# Recognizing a hydrophobic patch on a DUF218 protein

A nonpolar patch bordered by charged and polar groups poses a double problem: a partner must cover the hydrocarbon closely while leaving its polar neighbours hydrogen-bonded or solvated. The DUF218 domain-containing protein from the Parcubacteria group presents such a site, here faced by a helical, 73-residue minibinder. All structures and binding outcomes described are computed predictions, not measurements.

Target: MKATTGVGIVAFAFGAPETILPNQRIARIAAKKARELNCRVYTQLDIRVEEGIPMEYTEEEPGNPPSTLRIARGAVQWAKRHRLTKLWVVAAKPHLWRAVRDVERAGREVGAQIEIRACKEIEQYPGDSWFCPDSVQDRVRSRGEWNKRENILKFMPFFVYKRLAG

Starting binder: SEKEELLAKLAASPSLKAIFDELLGNKLKFYEEHPGANPDVAGWTDEQIYEFALKDAYLFLPVFEAAAKEMDQ

Backbone model:
């Protein structure tokens, strides 16, 4: 019997619209990883991966992107449907730790046996290079705006976090 | 001050204090695991540690208070 390693990629947008530099960078990294691994991508509407890559999008309304945890839960359900046992997470550096945490926790919520790993290519870009003044989302325009929420969201007890994000 | 008001709320609610103690613990653990981001907390008083954990907490205080109320049933 041949062991099959089911691998997928979960990409998280960092702002809007899809054309801003952080989202283009995330899309390119996700596409390159998907081609290298010959695998599927789960992502948000603001991440446009090139044609030829099997894609599924999170459930969302245009202009109303879901929370990190909702995306993570969708990714875990997607992984279960495709019998994936490993997920690579692609997210902007300032967001990456919490994106990974949320996918790990979402897997735990449903007892999934899925290995979660941060995509290392993200680390080659300086952390401050991810903020985009042109984003329609104020919170990702600068490190200062981002940190106002992130410094609490990273550290609040998860049962409290679920009330906000769930 | 906002700090004095928050500390009074924590003194009045063991459940709210437990939430903020866990937040502090998570924050300190994160910095222990990421040395390049570590603040130097050696020698800090308990008040300084609480202030460090609480300085951005006001954005989410209603959520913390609601969660504390659920803990109390």
């Amino acid at each position: 019997m041949k062991a099959t390693t089911g691998v997928g990629i979960v990409a998280f947008a960092f702002g809007a619209p899809e054309t801003i530099l952080p989202n283009q960078r995330i899309a390119r990294i996700a596409a390159k990883k998907a081609r290298e691994l010959n695998c599927r991508v789960y992502t948000q509407l603001d991440i446009r991966v090139e044609e030829g890559i099997p894609m599924e999008y999170t459930e969302e309304e245009p202009g109303n992107p879901p929370s990190t945890l909702r995306i993570a839960r969708g990714a875990v359900q997607w992984a279960k449907r495709h019998r994936l046992t490993k997920l690579w997470v692609v997210a902007a550096k300032p967001h990456l730790w919490r994106a990974v945490r949320d996918v790990e926790r979402a897997g735990r919520e449903v007892g999934a046996q899925i290995e979660i790993r941060a995509c290392k290519e993200i680390e080659q870009y300086p952390g401050d290079s991810w903020f985009c003044p042109d984003s329609v989302q104020d919170r990702v325009r600068s490190r200062g705006e981002w940190n106002k929420r992130e410094n609490i969201l990273k550290f609040m007890p998860f049962f409290v976090y679920k009330r906000l994000a769930g | 001050s906002e700090k004095e008001e928050l500390l009074a709320k924590l003194a009045a609610s063991p459940s709210l204090k437990a939430i903020f103690d866990e937040l502090l613990g998570n924050k300190l653990k994160f910095y222990e695991e990421h040395p390049g981001a570590n603040p130097d907390v050696a020698g800090w008083t308990d008040e300084q540690i609480y202030e460090f954990a609480l300085k951005d907490a006001y954005l989410f205080l209603p959520v913390f208070e609601a969660a504390a109320k659920e803990m109390d049933q």

Residues cited with numbers up to 73 belong to the binder, and higher ones to the target. Each variant is made from and compared with the template, the best design so far, which only an improved variant replaces.

## The rim and the nonpolar centre

With E22F/E70R, predicted affinity falls steeply. In the template, Glu22 rests against target Pro157 and Glu70 forms a salt bridge with Arg163. The variant cannot be placed reliably, so repulsion between Arg70 and Arg163 is only a plausible explanation.

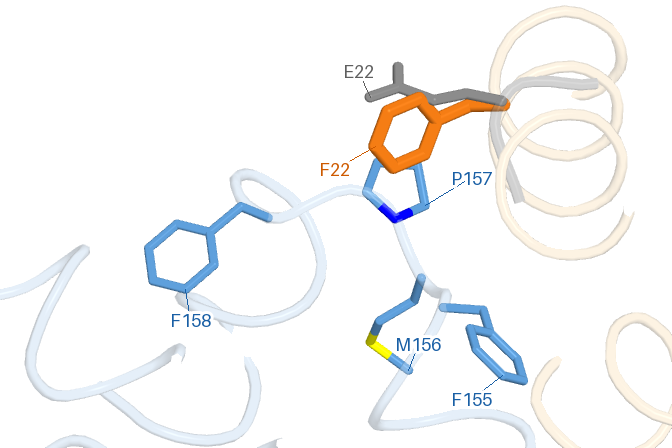
E22F laid onto the template's pose near Phe155, Pro157 and Phe158, with the old side chain gray, the new orange and target residues blue. Throughout, dashed lines are the polar contacts of just the one model drawn; a bond that most other predictions lack is treated as absent in the text.

E22K/F30M/F60Y is predicted to bind more weakly. Lys22 still meets Pro157, but Met30 loses the contact that Phe30 makes with Lys154. Tyr60 keeps its nonpolar neighbours and adds a hydrogen bond to Arg149, which apparently cannot offset the costs of the combination.

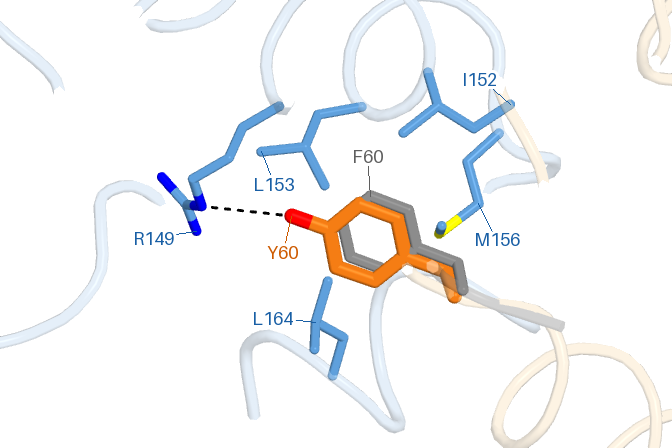
F60Y among target Arg149, Ile152, Leu153, Met156 and Leu164.

For F30Y/N38D/D56N, predicted affinity rises, and this variant becomes the template. Tyr30 preserves the ring's packing against Trp97, Lys154 and Phe155 while adding a hydrogen bond to Lys154. Asp38 grazes Asn147, and Asn56 reaches Lys148 as well as Ile152. Tyrosine seems suited to this partly aromatic, partly polar corner, although its contribution is not isolated.

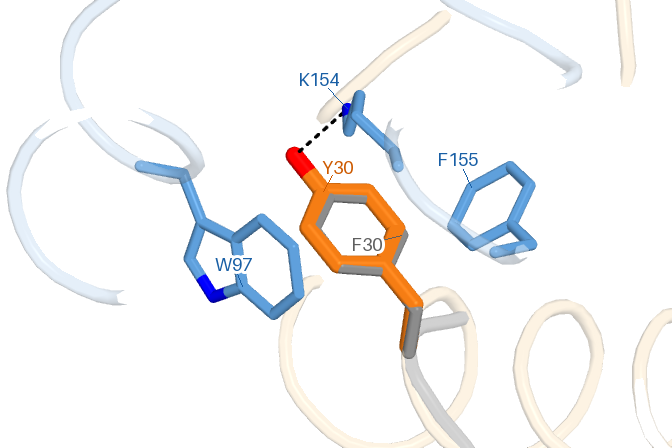
F30Y beside target Trp97, Lys154 and Phe155.

## Helix 2 and the adjoining loop

A8K/L23F/A37E is predicted to bind more tightly, and all three changes carry forward. Phe23 lies against Ile152 and Phe155, as Leu23 does, but offers a broader, aromatic surface. In the loop, Glu37 gains a salt bridge to Lys93. Either could help, whereas Lys8 in helix 1 makes no lasting target contact.

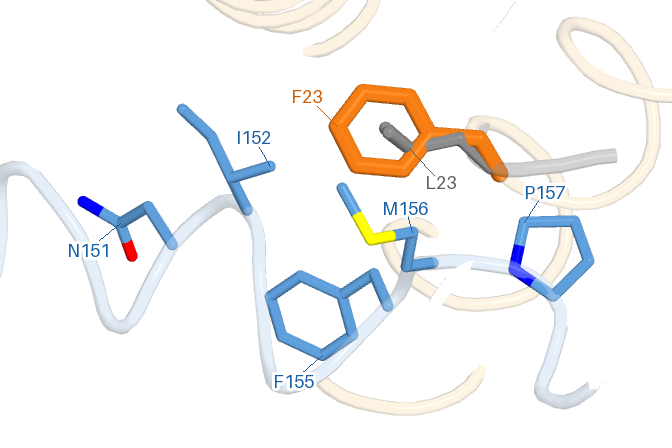
L23F near target Ile152, Phe155 and Met156.

Predicted affinity falls sharply with N26F/K27Y/P39E, and no dependable complex emerges. The template's Asn26 and Lys27 hydrogen-bond to the backbone of Phe155 and Asn151, respectively, while Pro39 touches Arg143. Phenylalanine cannot reproduce an amide's hydrogen bond, which may be part of the penalty.

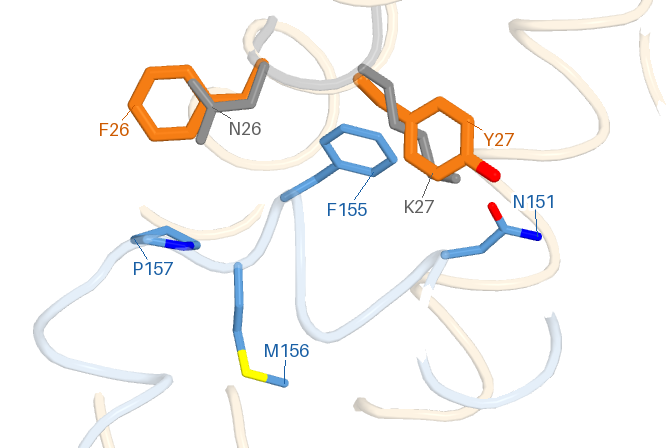
N26F/K27Y laid onto the template's pose near target Asn151, Phe155, Met156 and Pro157.

E22M/Y30L/A67S is predicted to bind far more weakly. Leu30 keeps the tyrosine's neighbours but lacks its ring and its bond to Lys154. Ser67 exchanges packing against Val160 for a hydrogen bond to Arg163, and Met22 extends to Phe159. The loop's Glu37–Lys93 and Asp40–Arg143 salt bridges also disappear, so the cost may be spread widely.

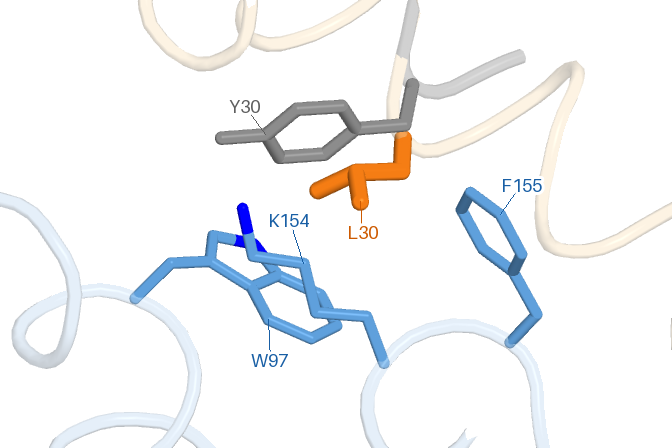
Y30L with target Trp97, Lys154 and Phe155.

E22I/Y31W/M71Y brings a large fall in predicted affinity. Ile22 stays against Pro157, and Trp31 retains Phe155 but loses the hydrogen bond from Tyr31 to Asn151. Tyr71 abandons Phe159, perhaps because a rigid ring adapts less readily than methionine. Meanwhile, Glu37 switches from Lys93 to Lys154.

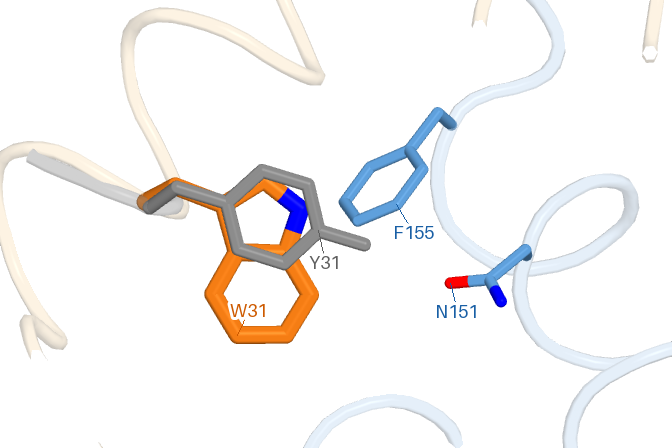
Y31W beside target Asn151 and Phe155.

With F23M/A66E, the binder is predicted to bind more weakly. Met23 keeps the same partners as Phe23, and Glu66 turns a glancing contact with Arg163 into a salt bridge. However, both loop salt bridges and the Lys27 bond to Asn151 are lost. A new ion pair need not improve the interface as a whole.

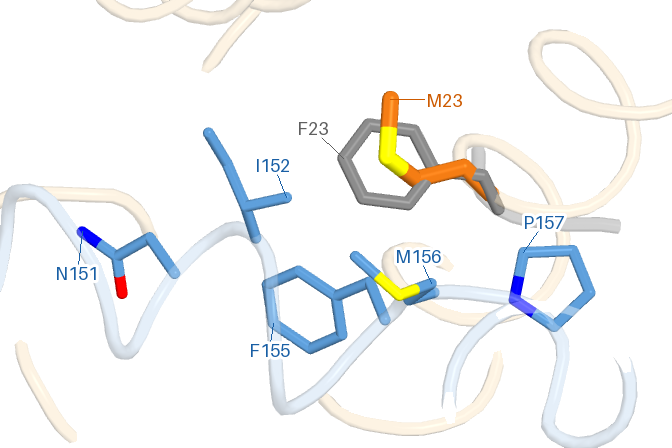
F23M near target Ile152, Phe155 and Met156.

For Y30E/D40F/A67L, predicted affinity falls greatly, and the binder's placement becomes uncertain. The changes remove the ring beside Trp97 and the charge paired with Arg143, and enlarge the small side chain facing Val160. Any of these could be responsible.

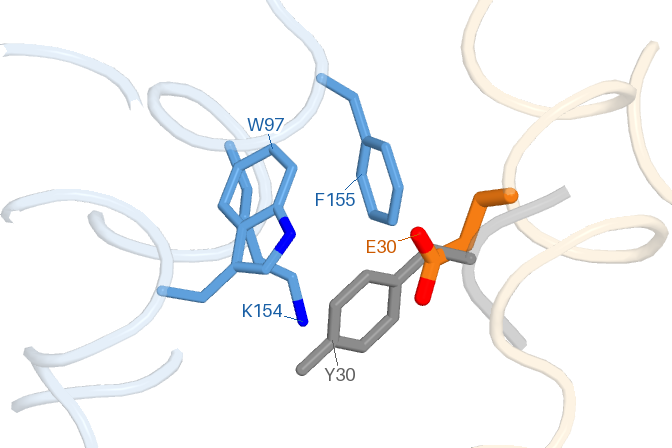
Y30E with target Trp97, Lys154 and Phe155.

## Helix 3 and the surface around Ile152

With Y31Q/F60G, predicted affinity rises, giving a new template. Gln31 relinquishes Asn151 and Phe155, and Gly60 only brushes Ile152, where Phe60 covers Ile152, Met156 and Leu164. The Lys27 hydrogen bond and Glu37 salt bridge also go, while binder Phe52 gains contact with Phe155. Removing bulk may let the helices settle differently, but the contacts alone do not explain the gain.

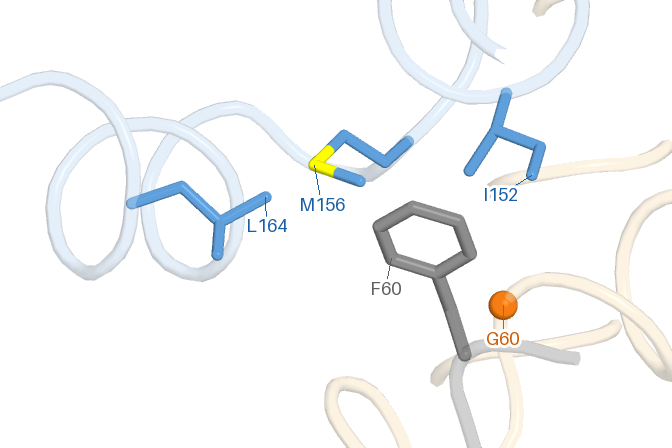
F60G opposite target Ile152, Met156 and Leu164.

E22V/F52M/F64L is predicted to bind much more weakly. Val22 maintains contact with Pro157, but Met52 loses Asn151 and Phe155. Leu64 scarcely reaches Val160, whereas Phe64 spans Ile152, Met156 and Val160. Reduced coverage of the nonpolar patch is a likely cause, alongside loss of the Asp40 salt bridge.

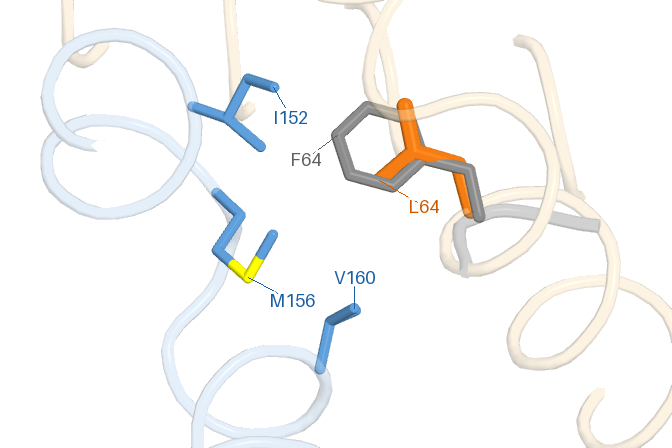
F64L facing target Ile152, Met156 and Val160.

Predicted affinity falls with Y30F/E32S/G60M. Phe30 packs as tyrosine does but cannot hydrogen-bond to Lys154, and position 32 remains out of contact. Met60 restores packing against Ile152 and Met156, while Asp40 trades its salt bridge for a hydrogen bond to Asn147. The added packing appears insufficient, or even unhelpful.

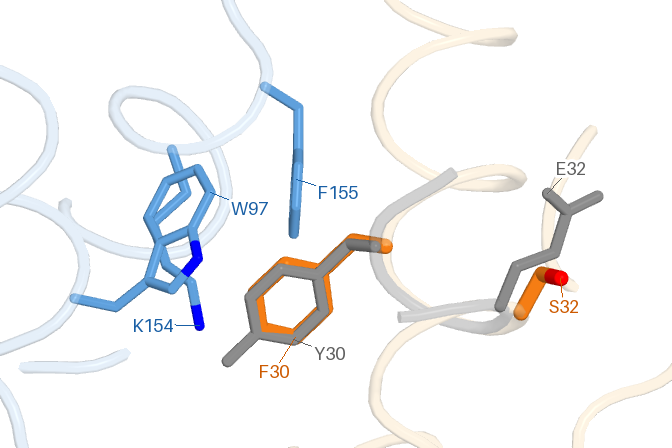
Y30F/E32S shown with target Trp97, Lys154 and Phe155.

Y30F/F52L/G60M is predicted to bind more weakly. Again the bond to Lys154 is absent and Met60 meets Ile152 and Met156, while Leu52 disengages from Asn151 and Phe155. The two changes shared with the previous variant come under suspicion, though their effects cannot be separated.

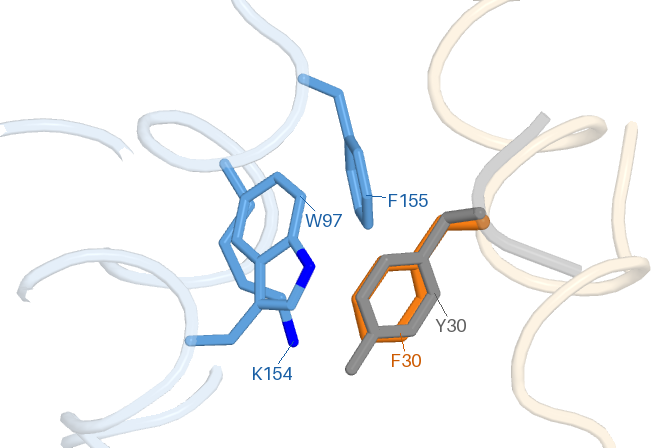
Y30F beside target Trp97, Lys154 and Phe155.

## The ridge from Phe155 to Val160

For I19M/L59W/M71F, predicted affinity falls markedly. Met19 retains Phe159 and Val160 but loses the isoleucine's contact with Pro157. Trp59 engages Ile152 more fully than leucine, and Phe71 stays on Phe159. The Phe52–Phe155 contact and Asp40 salt bridge are lost, suggesting that added bulk disturbs the fit elsewhere.

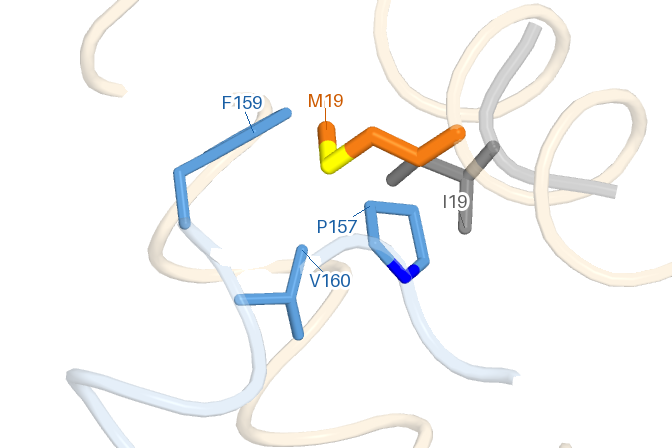
I19M near target Pro157, Phe159 and Val160.

E22Q/Y30F/F52Y is predicted to bind far more weakly. Gln22 still touches Pro157, Phe30 lacks the bond to Lys154, and Tyr52 gains a hydrogen bond to Asn151 while leaving Phe155. Asp40 also parts from Arg143. Several chemically modest changes can apparently add up to a large cost.

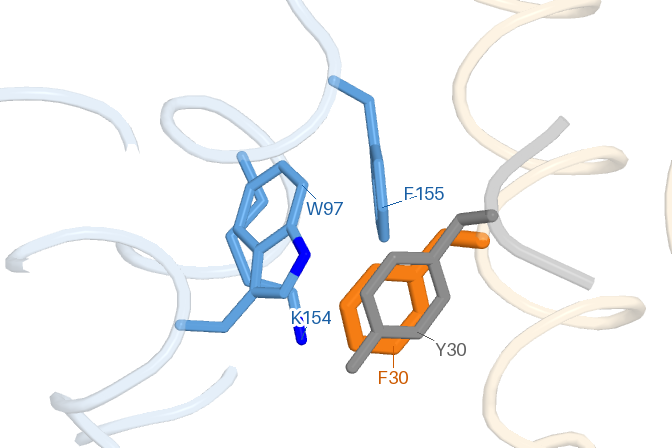
Y30F with target Trp97, Lys154 and Phe155.

With N26E/F64M, predicted affinity falls steeply, and no reliable binding geometry is found. Asn26 bonds to the backbone of Phe155; if it acts as the donor, a glutamate carboxylate cannot substitute. Losing the ring that spans Ile152, Met156 and Val160 may compound the effect.

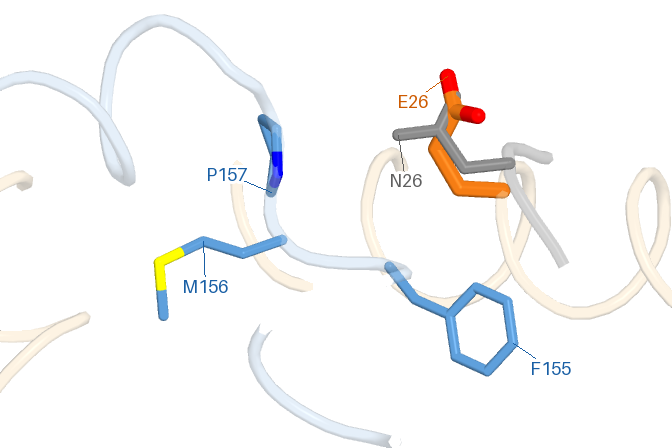
N26E near target Phe155, Met156 and Pro157.

## The interface as a whole

The best design is the template established by Y31Q/F60G. It carries A8K/L23F/F30Y/Y31Q/A37E/N38D/D56N/F60G, has a confidently modelled interface and is predicted to bind far more tightly than the starting binder.

Final binder: SEKEELLKKLAASPSLKAIFDEFLGNKLKYQEEHPGEDPDVAGWTDEQIYEFALKNAYLGLPVFEAAAKEMDQ

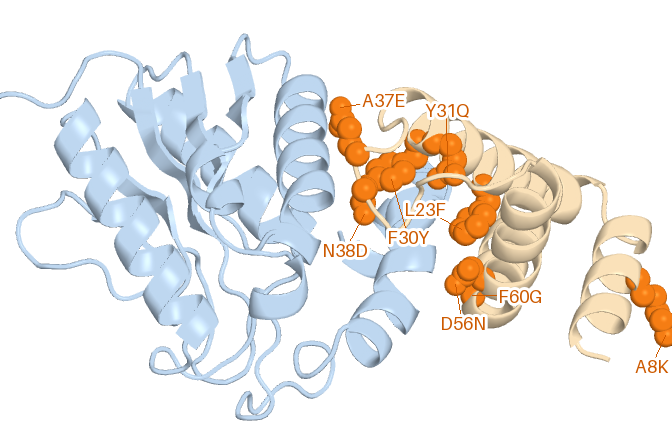
The final complex, with the target pale blue, the binder pale orange and side chains that differ from the start as orange spheres.

Because every variant combines changes, preferences at single positions remain inferences. The predictions favor aromatic coverage of the nonpolar centre: binder Phe23 and Phe52 against target Phe155, and Phe64 across Ile152, Met156 and Val160. Aliphatic Ile19, Val63, Met71 and the small Ala67 extend this surface over Pro157, Phe159, Val160 and Leu164.

At the margins, they favor specific polar partners: the Asn26 amide for the Phe155 backbone, the Tyr30 ring and hydroxyl for Trp97 and Lys154, and acidic Asp40 and Glu70 for Arg143 and Arg163. Glu22 is also worth keeping, since every variant replacing it fares worse, although its contact with Pro157 does not reveal why.

The predictions argue against removing these rings and polar groups, reversing the charge opposite Arg163, or restoring bulk at position 60. They also discourage seeking extra contacts for their own sake, since a new bond or a larger side chain often comes with losses elsewhere.